Side-chain preferences at the interface of a nanobody and a START domain protein

The starting design is a 118-residue nanobody that sits against the β-strands of its target, the coenzyme Q-binding protein COQ10 START domain-containing protein from Dactylosporangium. All structures and binding changes here are computed predictions, not measurements. Residues are numbered sequentially along each chain.

Target sequence: MIIVQDAVRVGVPAASAYAHLVRFDEYPRFMSGVLGCTPVDDAAAHLTLDVGGCRVELDAVIADTDPDAYVHWDAATLSESFWLQETAGHTDVTAVLRLDQHSVRLYDDLPEDVLRRRLRMDLKGFRRLCEESGDAR

Starting design: EVKLVESGGGLVQPGGSLRLSCAASGFTFIKYIFGWYRQTPGKQRDLVADIGSRGFAFYGDSVKGRFTISRDNTKNTVYLQMNSLKPEDTAVYYCAAHDKRNPNLIYWGQGTQVTVSS

A model of the two together, with the target as the first chain:
């Protein structure tokens, strides 16, 4: 099992960042390899991922939250937690990604450093999403 | 004052079972992710399992299928049911509370010893 953590500072309040993280239909806008997201309800979606040319389908749920502070989603073999800490109108976003490498063959040989680099790219994408959307307000 | 108190550790034969409890006081219980970690001498604390406020649980590979974490939000208590115990499960088991508002803020219990030997 692989666990990686990284953080990014985004130029929006925590409430703005939180609003993006509880909407699965926005995940393709910042996460690499997300081909689609079909909402099932307010707290669940079917995710379609492209990992190395392979299509992987996951049923994701928002499993835990604390408004404006914390979001955790779970898709059995993959889960992610976000902490949001606001200072001076900016938000520190800390993310922890958990992958059960034994349950998904696509991840069997992924080195931890590759997964860390992917998480870094996703957080940079999230920063861009937040700051572009925050300008409309 | 926040406090975590573990109980239920002891000596057990291989293949046996134990149930650990962690009583939490001074917490708004639902604001925390609770977990069990274990440590053997000279090694780092390893995650055994954790559980969110809605009951979604995560397990370390070495205990998956043998251990079950649960929480009772009305009793402010976290449990670890340990079945099919092996000598490799011998460790001090710690209860931990992870703050949902600060990823670096973790509260630890004092630990309870589990010893699995024939």
């Amino acid at each position: 099992m692989i666990i990686v953590q990284d953080a990014v500072r985004v130029g929006v309040p925590a409430a703005s960042a939180y609003a993006h993280l509880v909407r699965f239909d926005e995940y393709p806008r910042f996460m690499s390899g997300v081909l689609g997201c079909t909402p099932v309800d307010d707290a669940a979606a079917h995710l379609t991922l492209d990992v190395g040319g392979c299509r992987v389908e996951l049923d994701a749920v928002i499993a835990d939250t604390d408004p404006d502070a914390y979001v955790h989603w779970d898709a059995a073999t993959l889960s992610e937690s976000f902490w949001l800490q606001e200072t001076a109108g900016h938000t520190d976003v800390t993310a922890v990604l958990r992958l059960d490498q034994h349950s998904v063959r696509l991840y069997d040989d992924l080195p931890e450093d590759v997964l860390r680099r992917r998480l870094r790219m996703d957080l940079k994408g999230f920063r861009r999403l937040c700051e572009e959307s925050g300008d409309a307000r | 004052e926040v406090k975590l108190v573990e109980s239920g550790g002891g000596l057990v034969q291989p293949g046996g079972s134990l149930r650990l409890s962690c009583a939490a006081s001074g917490f708004t219980f639902i604001k925390y992710i609770f977990g069990w970690y274990r440590q053997t001498p000279g090694k780092q604390r390893d995650l055994v399992a954790d559980i969110g406020s809605r009951g979604f649980a995560f397990y370390g590979d070495s205990v998956k299928g043998r251990f079950t974490i649960s929480r009772d939000n009305t009793k402010n208590t976290v449990y670890l049911q340990m079945n099919s115990l092996k000598p490799e499960d011998t460790a001090v088991y710690y209860c931990a509370a992870h703050d949902k508002r600060n990823p670096n803020l973790i509260y630890w219990g004092q630990g309870t010893q589990v010893t699995v030997s024939s």

Lys31 in the binder's CDR1 and Arg101 in CDR3 form salt bridges with target Asp66, while binder Lys100 pairs with target Asp64. In CDR2, Ser53 hydrogen bonds to that same Asp64, Asp50 pairs with target Arg98, and Phe56 covers target Val61 and Ala63. Binder Ile33 rests on target Tyr70, and binder Pro103 on target Trp83. Framework residues Asp61 and Lys64 reach target Met1 and Asp100.

The p.Arg54Lys mutant's predicted binding falls far below that of the starting design. Binder Arg54 only grazes target Ala63, yet with lysine the nanobody cannot be placed reliably. The positive charge is conserved, and so slight a contact does not explain the loss.

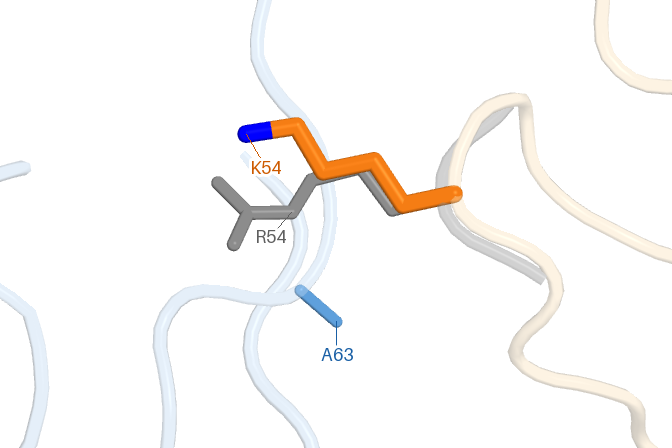
The p.Arg54Lys mutation on the earlier pose beside target Ala63, with the old side chain gray, the new one orange and target residues blue. Only one of the repeated predictions is pictured each time, with dashes for its possible hydrogen bonds; some don't hold up in repeat predictions, and the text doesn't count them.

Following p.Gly52Asp, the binder is expected to bind far less tightly than the starting design. Binder Gly52 lies at the edge of contact with target Asp64, and the mutant has no dependable pose. A new carboxylate so near that aspartate would plausibly be repelled.

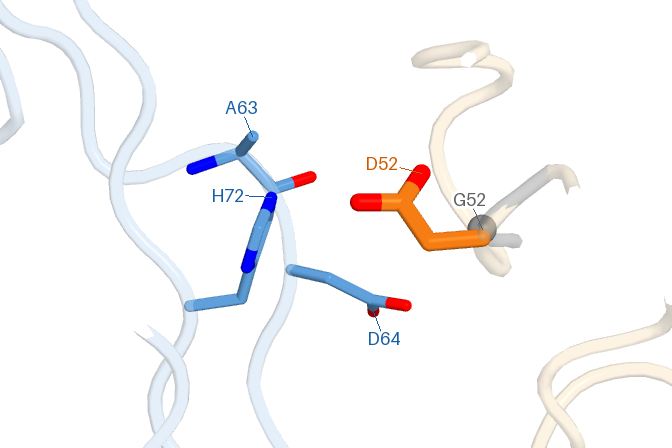
The p.Gly52Asp mutation on the earlier pose, with target Ala63, Asp64 and His72.

The change p.Asp50Gly + p.Arg54Asn is computed to be strongly destabilizing for binding. It removes the binder's salt bridge to target Arg98, replaces the arginine beside target Ala63, and leaves the complex ill defined. The lost charge pair is a likely contributor, although the two mutations cannot be separated.

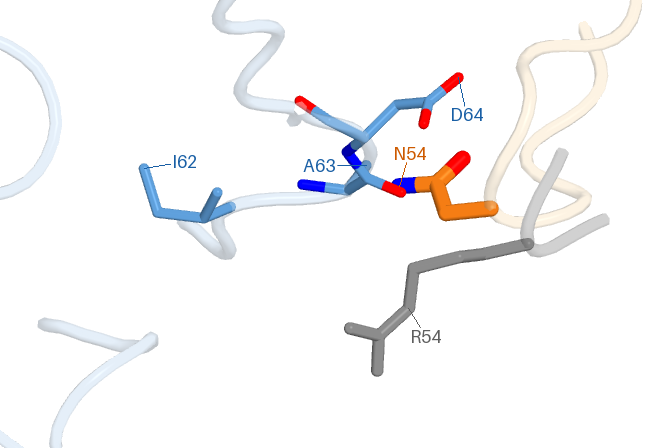
The p.Arg54Asn mutation on the earlier pose, with target Ile62, Ala63 and Asp64.

The p.Lys100Tyr mutant, modelled with the target, is seemingly a far weaker binder, so the starting design is kept. Binder Lys100 pairs with target Asp64 and lies along Asp66 and Tyr70. Tyrosine offers this acidic patch no positive charge, which may be why no clear binding mode emerges.

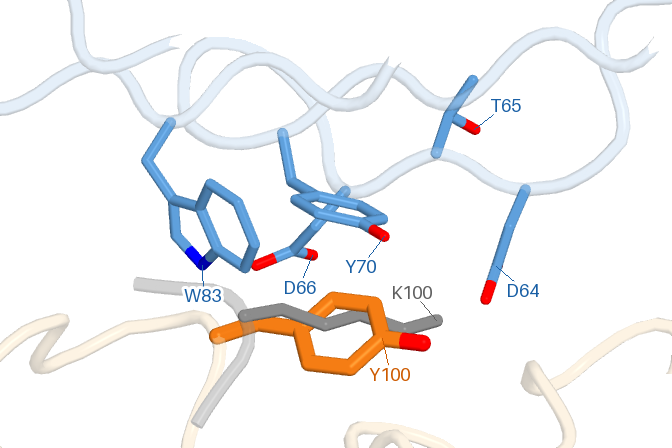
The p.Lys100Tyr mutation on the earlier pose, with target Asp64, Asp66 and Tyr70.

The p.Phe58Ser mutant outperforms the starting design in predicted binding and becomes the best design so far. The phenylalanine lies against target Met1 and Arg98, whereas serine only brushes the arginine. Binder Phe56 meanwhile gains contact with target Asp74, so the smaller side chain may let CDR2 settle differently in this background.

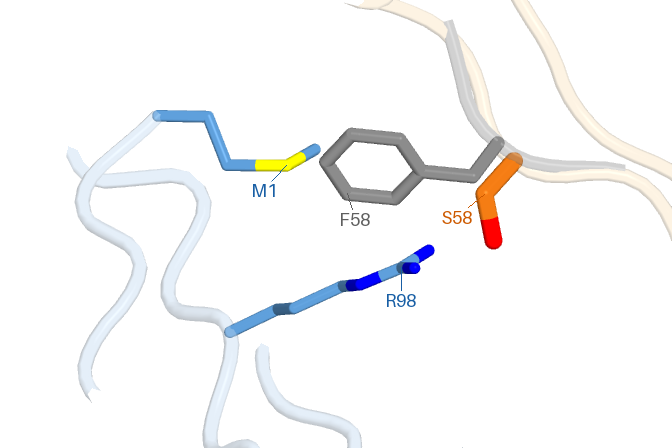
The p.Phe58Ser mutation, with target Met1 and Arg98.

Following p.Lys31Asn + p.Asp50Gly, the binder is expected to bind far less tightly than the best design so far. Neutral residues replace the partners of target Asp66 and Arg98, and the nanobody's placement becomes uncertain. Both mutants lacking binder Asp50 fare badly, which suggests that its salt bridge matters, though neither isolates it.

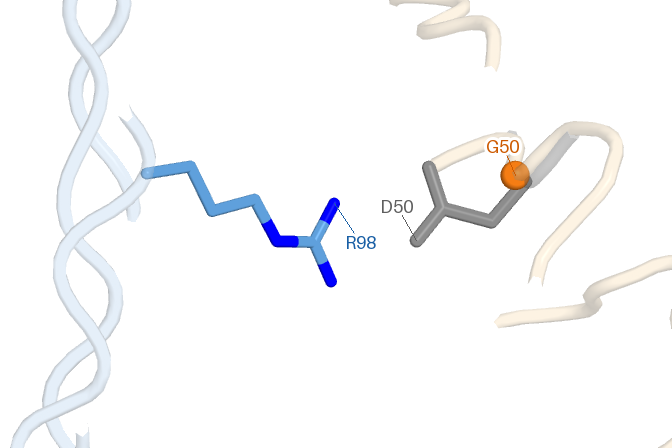
The p.Asp50Gly mutation on the earlier pose, with target Arg98.

The change p.Gly52Val + p.Phe56Tyr is computed to be strongly stabilizing for binding, and both CDR2 mutations are carried forward. Valine fills space that glycine leaves empty against target Asp64 and His72, without adding charge. Tyrosine keeps the ring's contacts with target Ala63 and Asp74 and also reaches Val61. Binder Arg54 now rests on target Ala63 and hydrogen bonds to the Ile62 backbone, while binder Arg101 bonds to the backbone of target Pro67. A closer overall fit probably explains the gain, which cannot be assigned to either mutation alone.

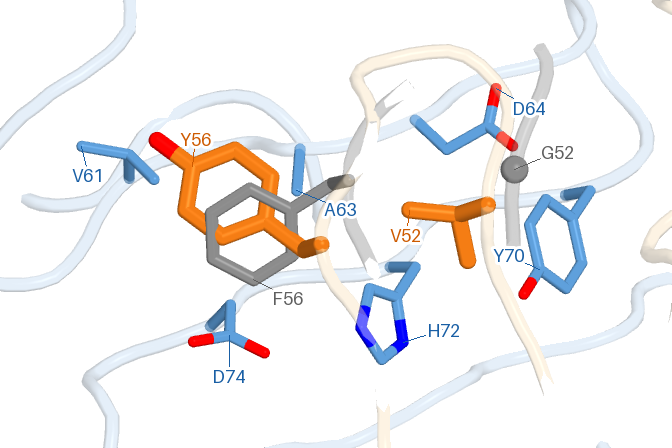
The p.Gly52Val + p.Phe56Tyr mutations, with target Val61, Ala63, Asp64, His72 and Asp74.

The modelled p.Arg54Gln mutant is seemingly no different as a binder from the best design so far, and is not retained. Glutamine stays against target Ala63 but loses the hydrogen bond to the Ile62 backbone, which therefore appears dispensable here.

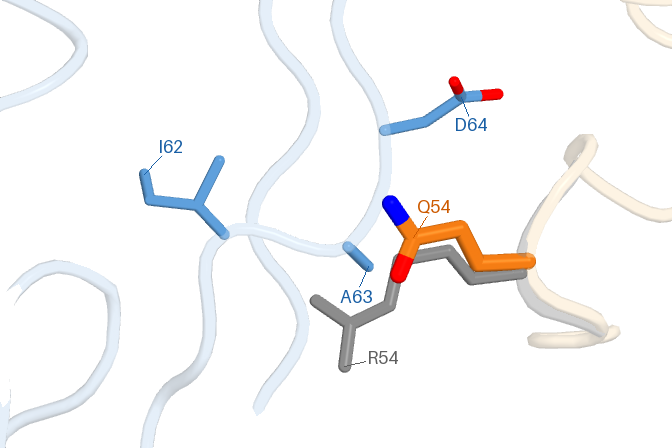
The p.Arg54Gln mutation, with target Ile62, Ala63 and Asp64.

The p.Tyr56Leu + p.Arg101Phe + p.Asn102Pro mutant greatly underperforms the best design so far in predicted binding. It gives up the aromatic ring over target Val61, Ala63 and Asp74, as well as the arginine that engages target Asp66, Pro67 and Ala69. Proline also constrains CDR3 where asparagine skims target Trp83 and Gln85. Any of these could account for the lack of a settled pose.

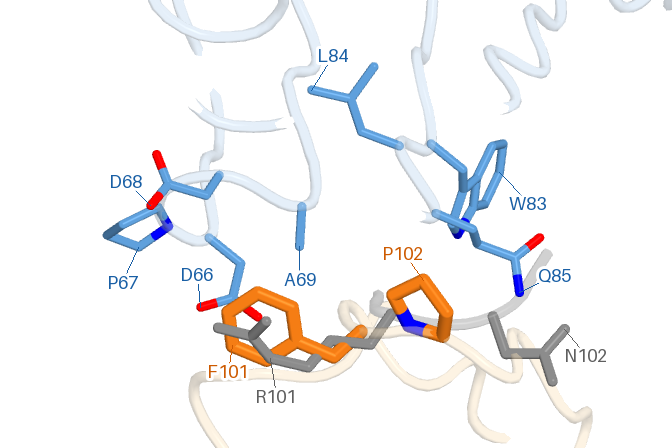
The p.Arg101Phe + p.Asn102Pro mutations on the earlier pose, with target Asp66, Pro67, Ala69, Trp83 and Gln85.

Following p.Ser53Lys + p.Arg54Leu, the binder is expected to bind about as tightly as the best design so far, which stands. Lysine trades the serine's side-chain hydrogen bond to target Asp64 for packing, while the backbone bond survives. Leucine loses the bond to target Ile62 but still rests on Ala63, now bonding to it backbone to backbone. Reliance on main-chain bonds may explain this tolerance.

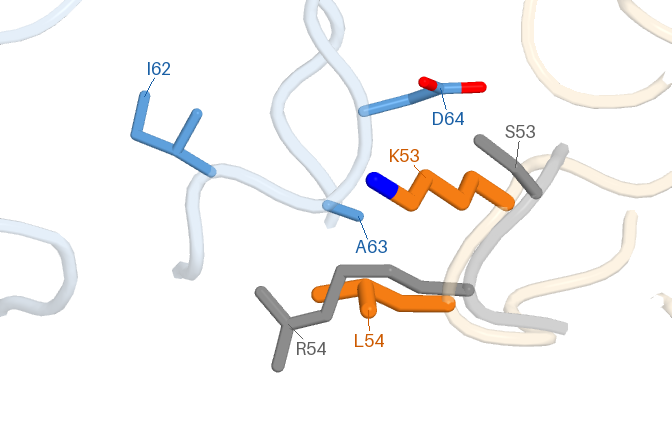
The p.Ser53Lys + p.Arg54Leu mutations, with target Ile62, Ala63 and Asp64.

The change p.Ile33Val + p.Phe34Met + p.His98Gln is computed to be roughly neutral for binding and is not adopted. In CDR1, the shorter valine hardly reaches target Tyr70, and position 34 makes no lasting contact with either side chain. In CDR3, glutamine lies on target Trp83 as histidine does. Binder Arg54 and Arg101 lose their bonds to the target backbone, and Arg101 its salt bridge to target Asp66, apparently at little net cost.

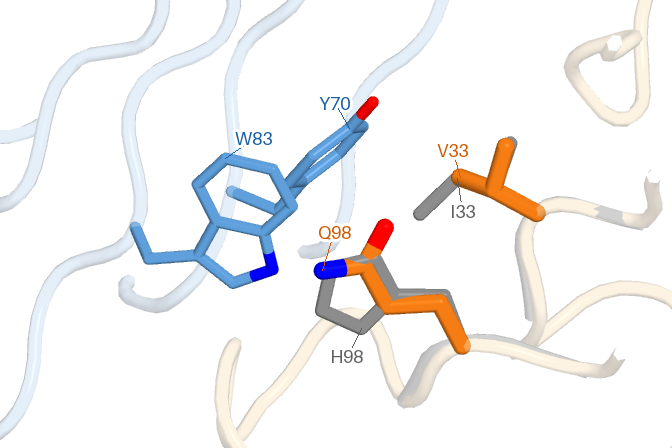
The p.Ile33Val + p.His98Gln mutations, with target Tyr70 and Trp83.

The p.Ser58Phe + p.His98Gln + p.Asp99Ser mutant, modelled in the complex, is seemingly a stronger binder and becomes the best design so far. Binder Ser58, which by now touches target Met1 and hydrogen bonds to Arg98, reverts to a ring spanning Met1, Ile3 and Arg98. Binder Gln98 and Ser99 preserve, respectively, the packing and the backbone hydrogen bond at target Trp83. Broader nonpolar contact may help, as may removing a negative charge near an acidic surface, but neither effect is isolated.

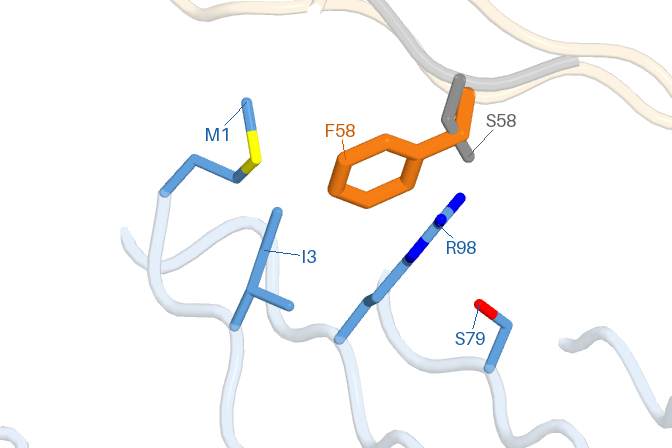
The p.Ser58Phe mutation, with target Met1, Ile3, Ser79 and Arg98.

The p.Tyr32Phe + p.Phe34Met + p.Phe58Ser mutant parallels the best design so far in predicted binding and is set aside. Neither CDR1 position engages the target consistently, before or after. Serine gives up target Ile3 but keeps Met1 and hydrogen bonds to Arg98. Elsewhere, binder Arg54 gains packing against target Asp64, and binder Asp61 loses it against Met1. These exchanges may balance, and they cast doubt on Phe58 as the sole source of the preceding gain.

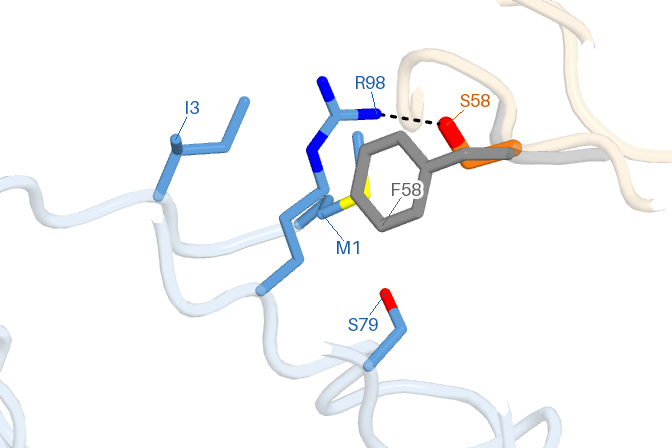
The p.Phe58Ser mutation, with target Met1, Ile3, Ser79 and Arg98.

Following p.Ser53Ala + p.Phe58Gln + p.Lys100Asn, the binder is expected to bind far less tightly than the best design so far. Target Asp64 loses both the serine's side-chain hydrogen bond and the lysine's salt bridge, although asparagine still lies along target Asp66 and Tyr70. Glutamine keeps target Met1 and Arg98 and exchanges Ile3 for a bond to Ser79, while binder Arg101 releases target Pro67. The lost charge is a likely cause, consistent with p.Lys100Tyr alone.

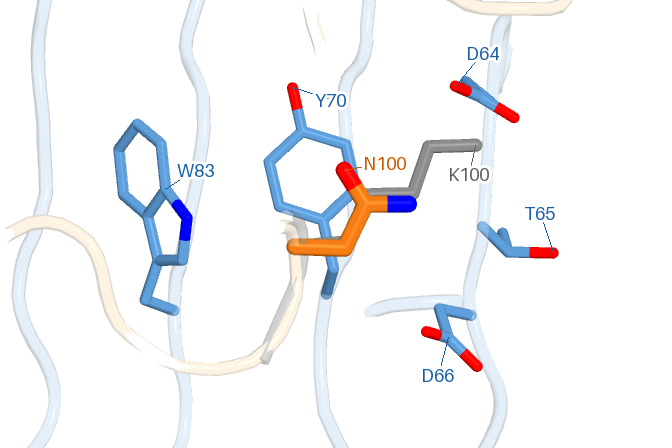
The p.Lys100Asn mutation, with target Asp64, Asp66 and Tyr70.

The change p.Ile33Glu + p.Arg54Ser + p.Lys100Tyr is computed to be strongly destabilizing for binding and is discarded. A carboxylate replaces the isoleucine on target Tyr70 and Trp83, a short serine replaces the arginine at target Ile62 and Ala63, and target Asp64 again loses its lysine partner. No reliable complex results, plausibly because all three mutations make the binder more negative opposite an acidic patch.

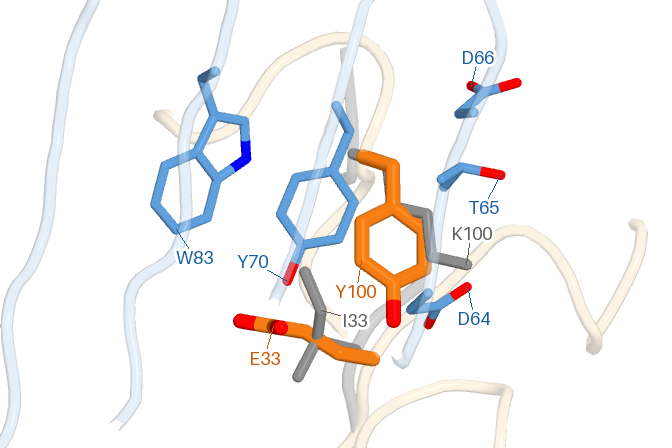
The p.Ile33Glu + p.Lys100Tyr mutations on the earlier pose, with target Asp64, Asp66, Tyr70 and Trp83.

The modelled p.Ile33Val + p.Ser53Ile mutant is seemingly a weaker binder than the best design so far. Valine loses target Trp83 and only grazes Tyr70, while binder Ile53 touches target Asp64 without either of the serine's hydrogen bonds. Binder Lys31 also loses its salt bridge to target Asp66. Since Val33 is tolerated in an earlier combination, position 53 is the likelier cause.

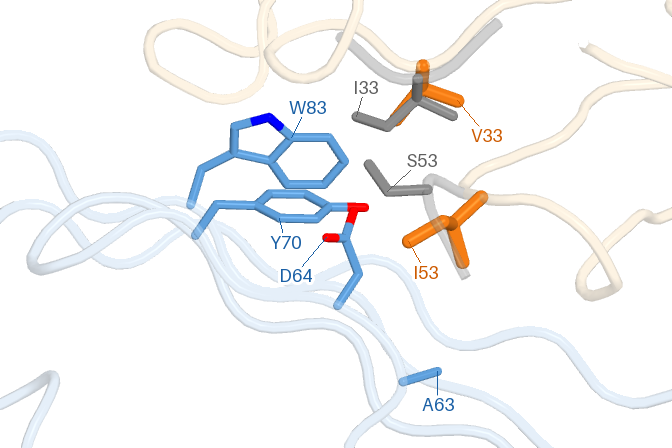
The p.Ile33Val + p.Ser53Ile mutations, with target Ala63, Asp64, Tyr70 and Trp83.

The best design overall differs from the start by p.Gly52Val + p.Phe56Tyr + p.His98Gln + p.Asp99Ser. Its predicted binding is far stronger than that of the starting design, and its interface is modelled with confidence.

Final design: EVKLVESGGGLVQPGGSLRLSCAASGFTFIKYIFGWYRQTPGKQRDLVADIVSRGYAFYGDSVKGRFTISRDNTKNTVYLQMNSLKPEDTAVYYCAAQSKRNPNLIYWGQGTQVTVSS

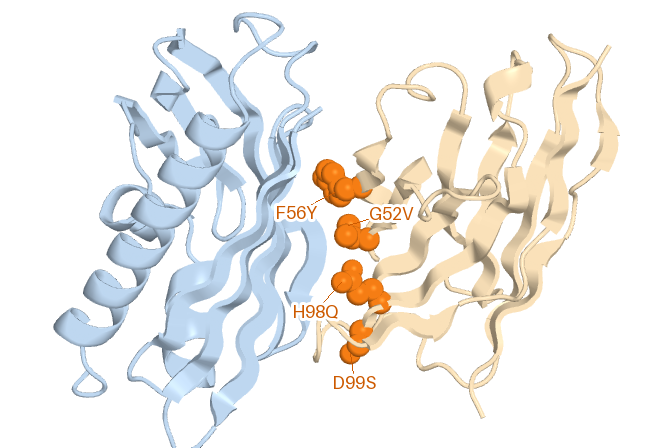
The final complex, with the target pale blue, the binder pale orange and side chains that differ from the start as orange spheres.

Against this target, the predictions favor positive charge facing Asp64 and Asp66, most clearly from binder Lys100, accompanied by Lys31 and Arg101, and an aspartate at binder position 50 facing target Arg98. In CDR2 they favor a compact nonpolar Val52 together with an aromatic Tyr56, and a residue at 53 that preserves the backbone bond to target Asp64. Target Tyr70 and Trp83 are met by uncharged binder residues, namely Ile33, Gln98, Ser99 and Pro103. Binder position 58 accepts phenylalanine or serine, and position 54 tolerates some substitution once Val52 and Tyr56 are present. The predictions disfavor an acid at 52 and the loss of Lys100 and, on the weaker evidence of combined mutations, the loss of Asp50, an acid at 33 and isoleucine at 53.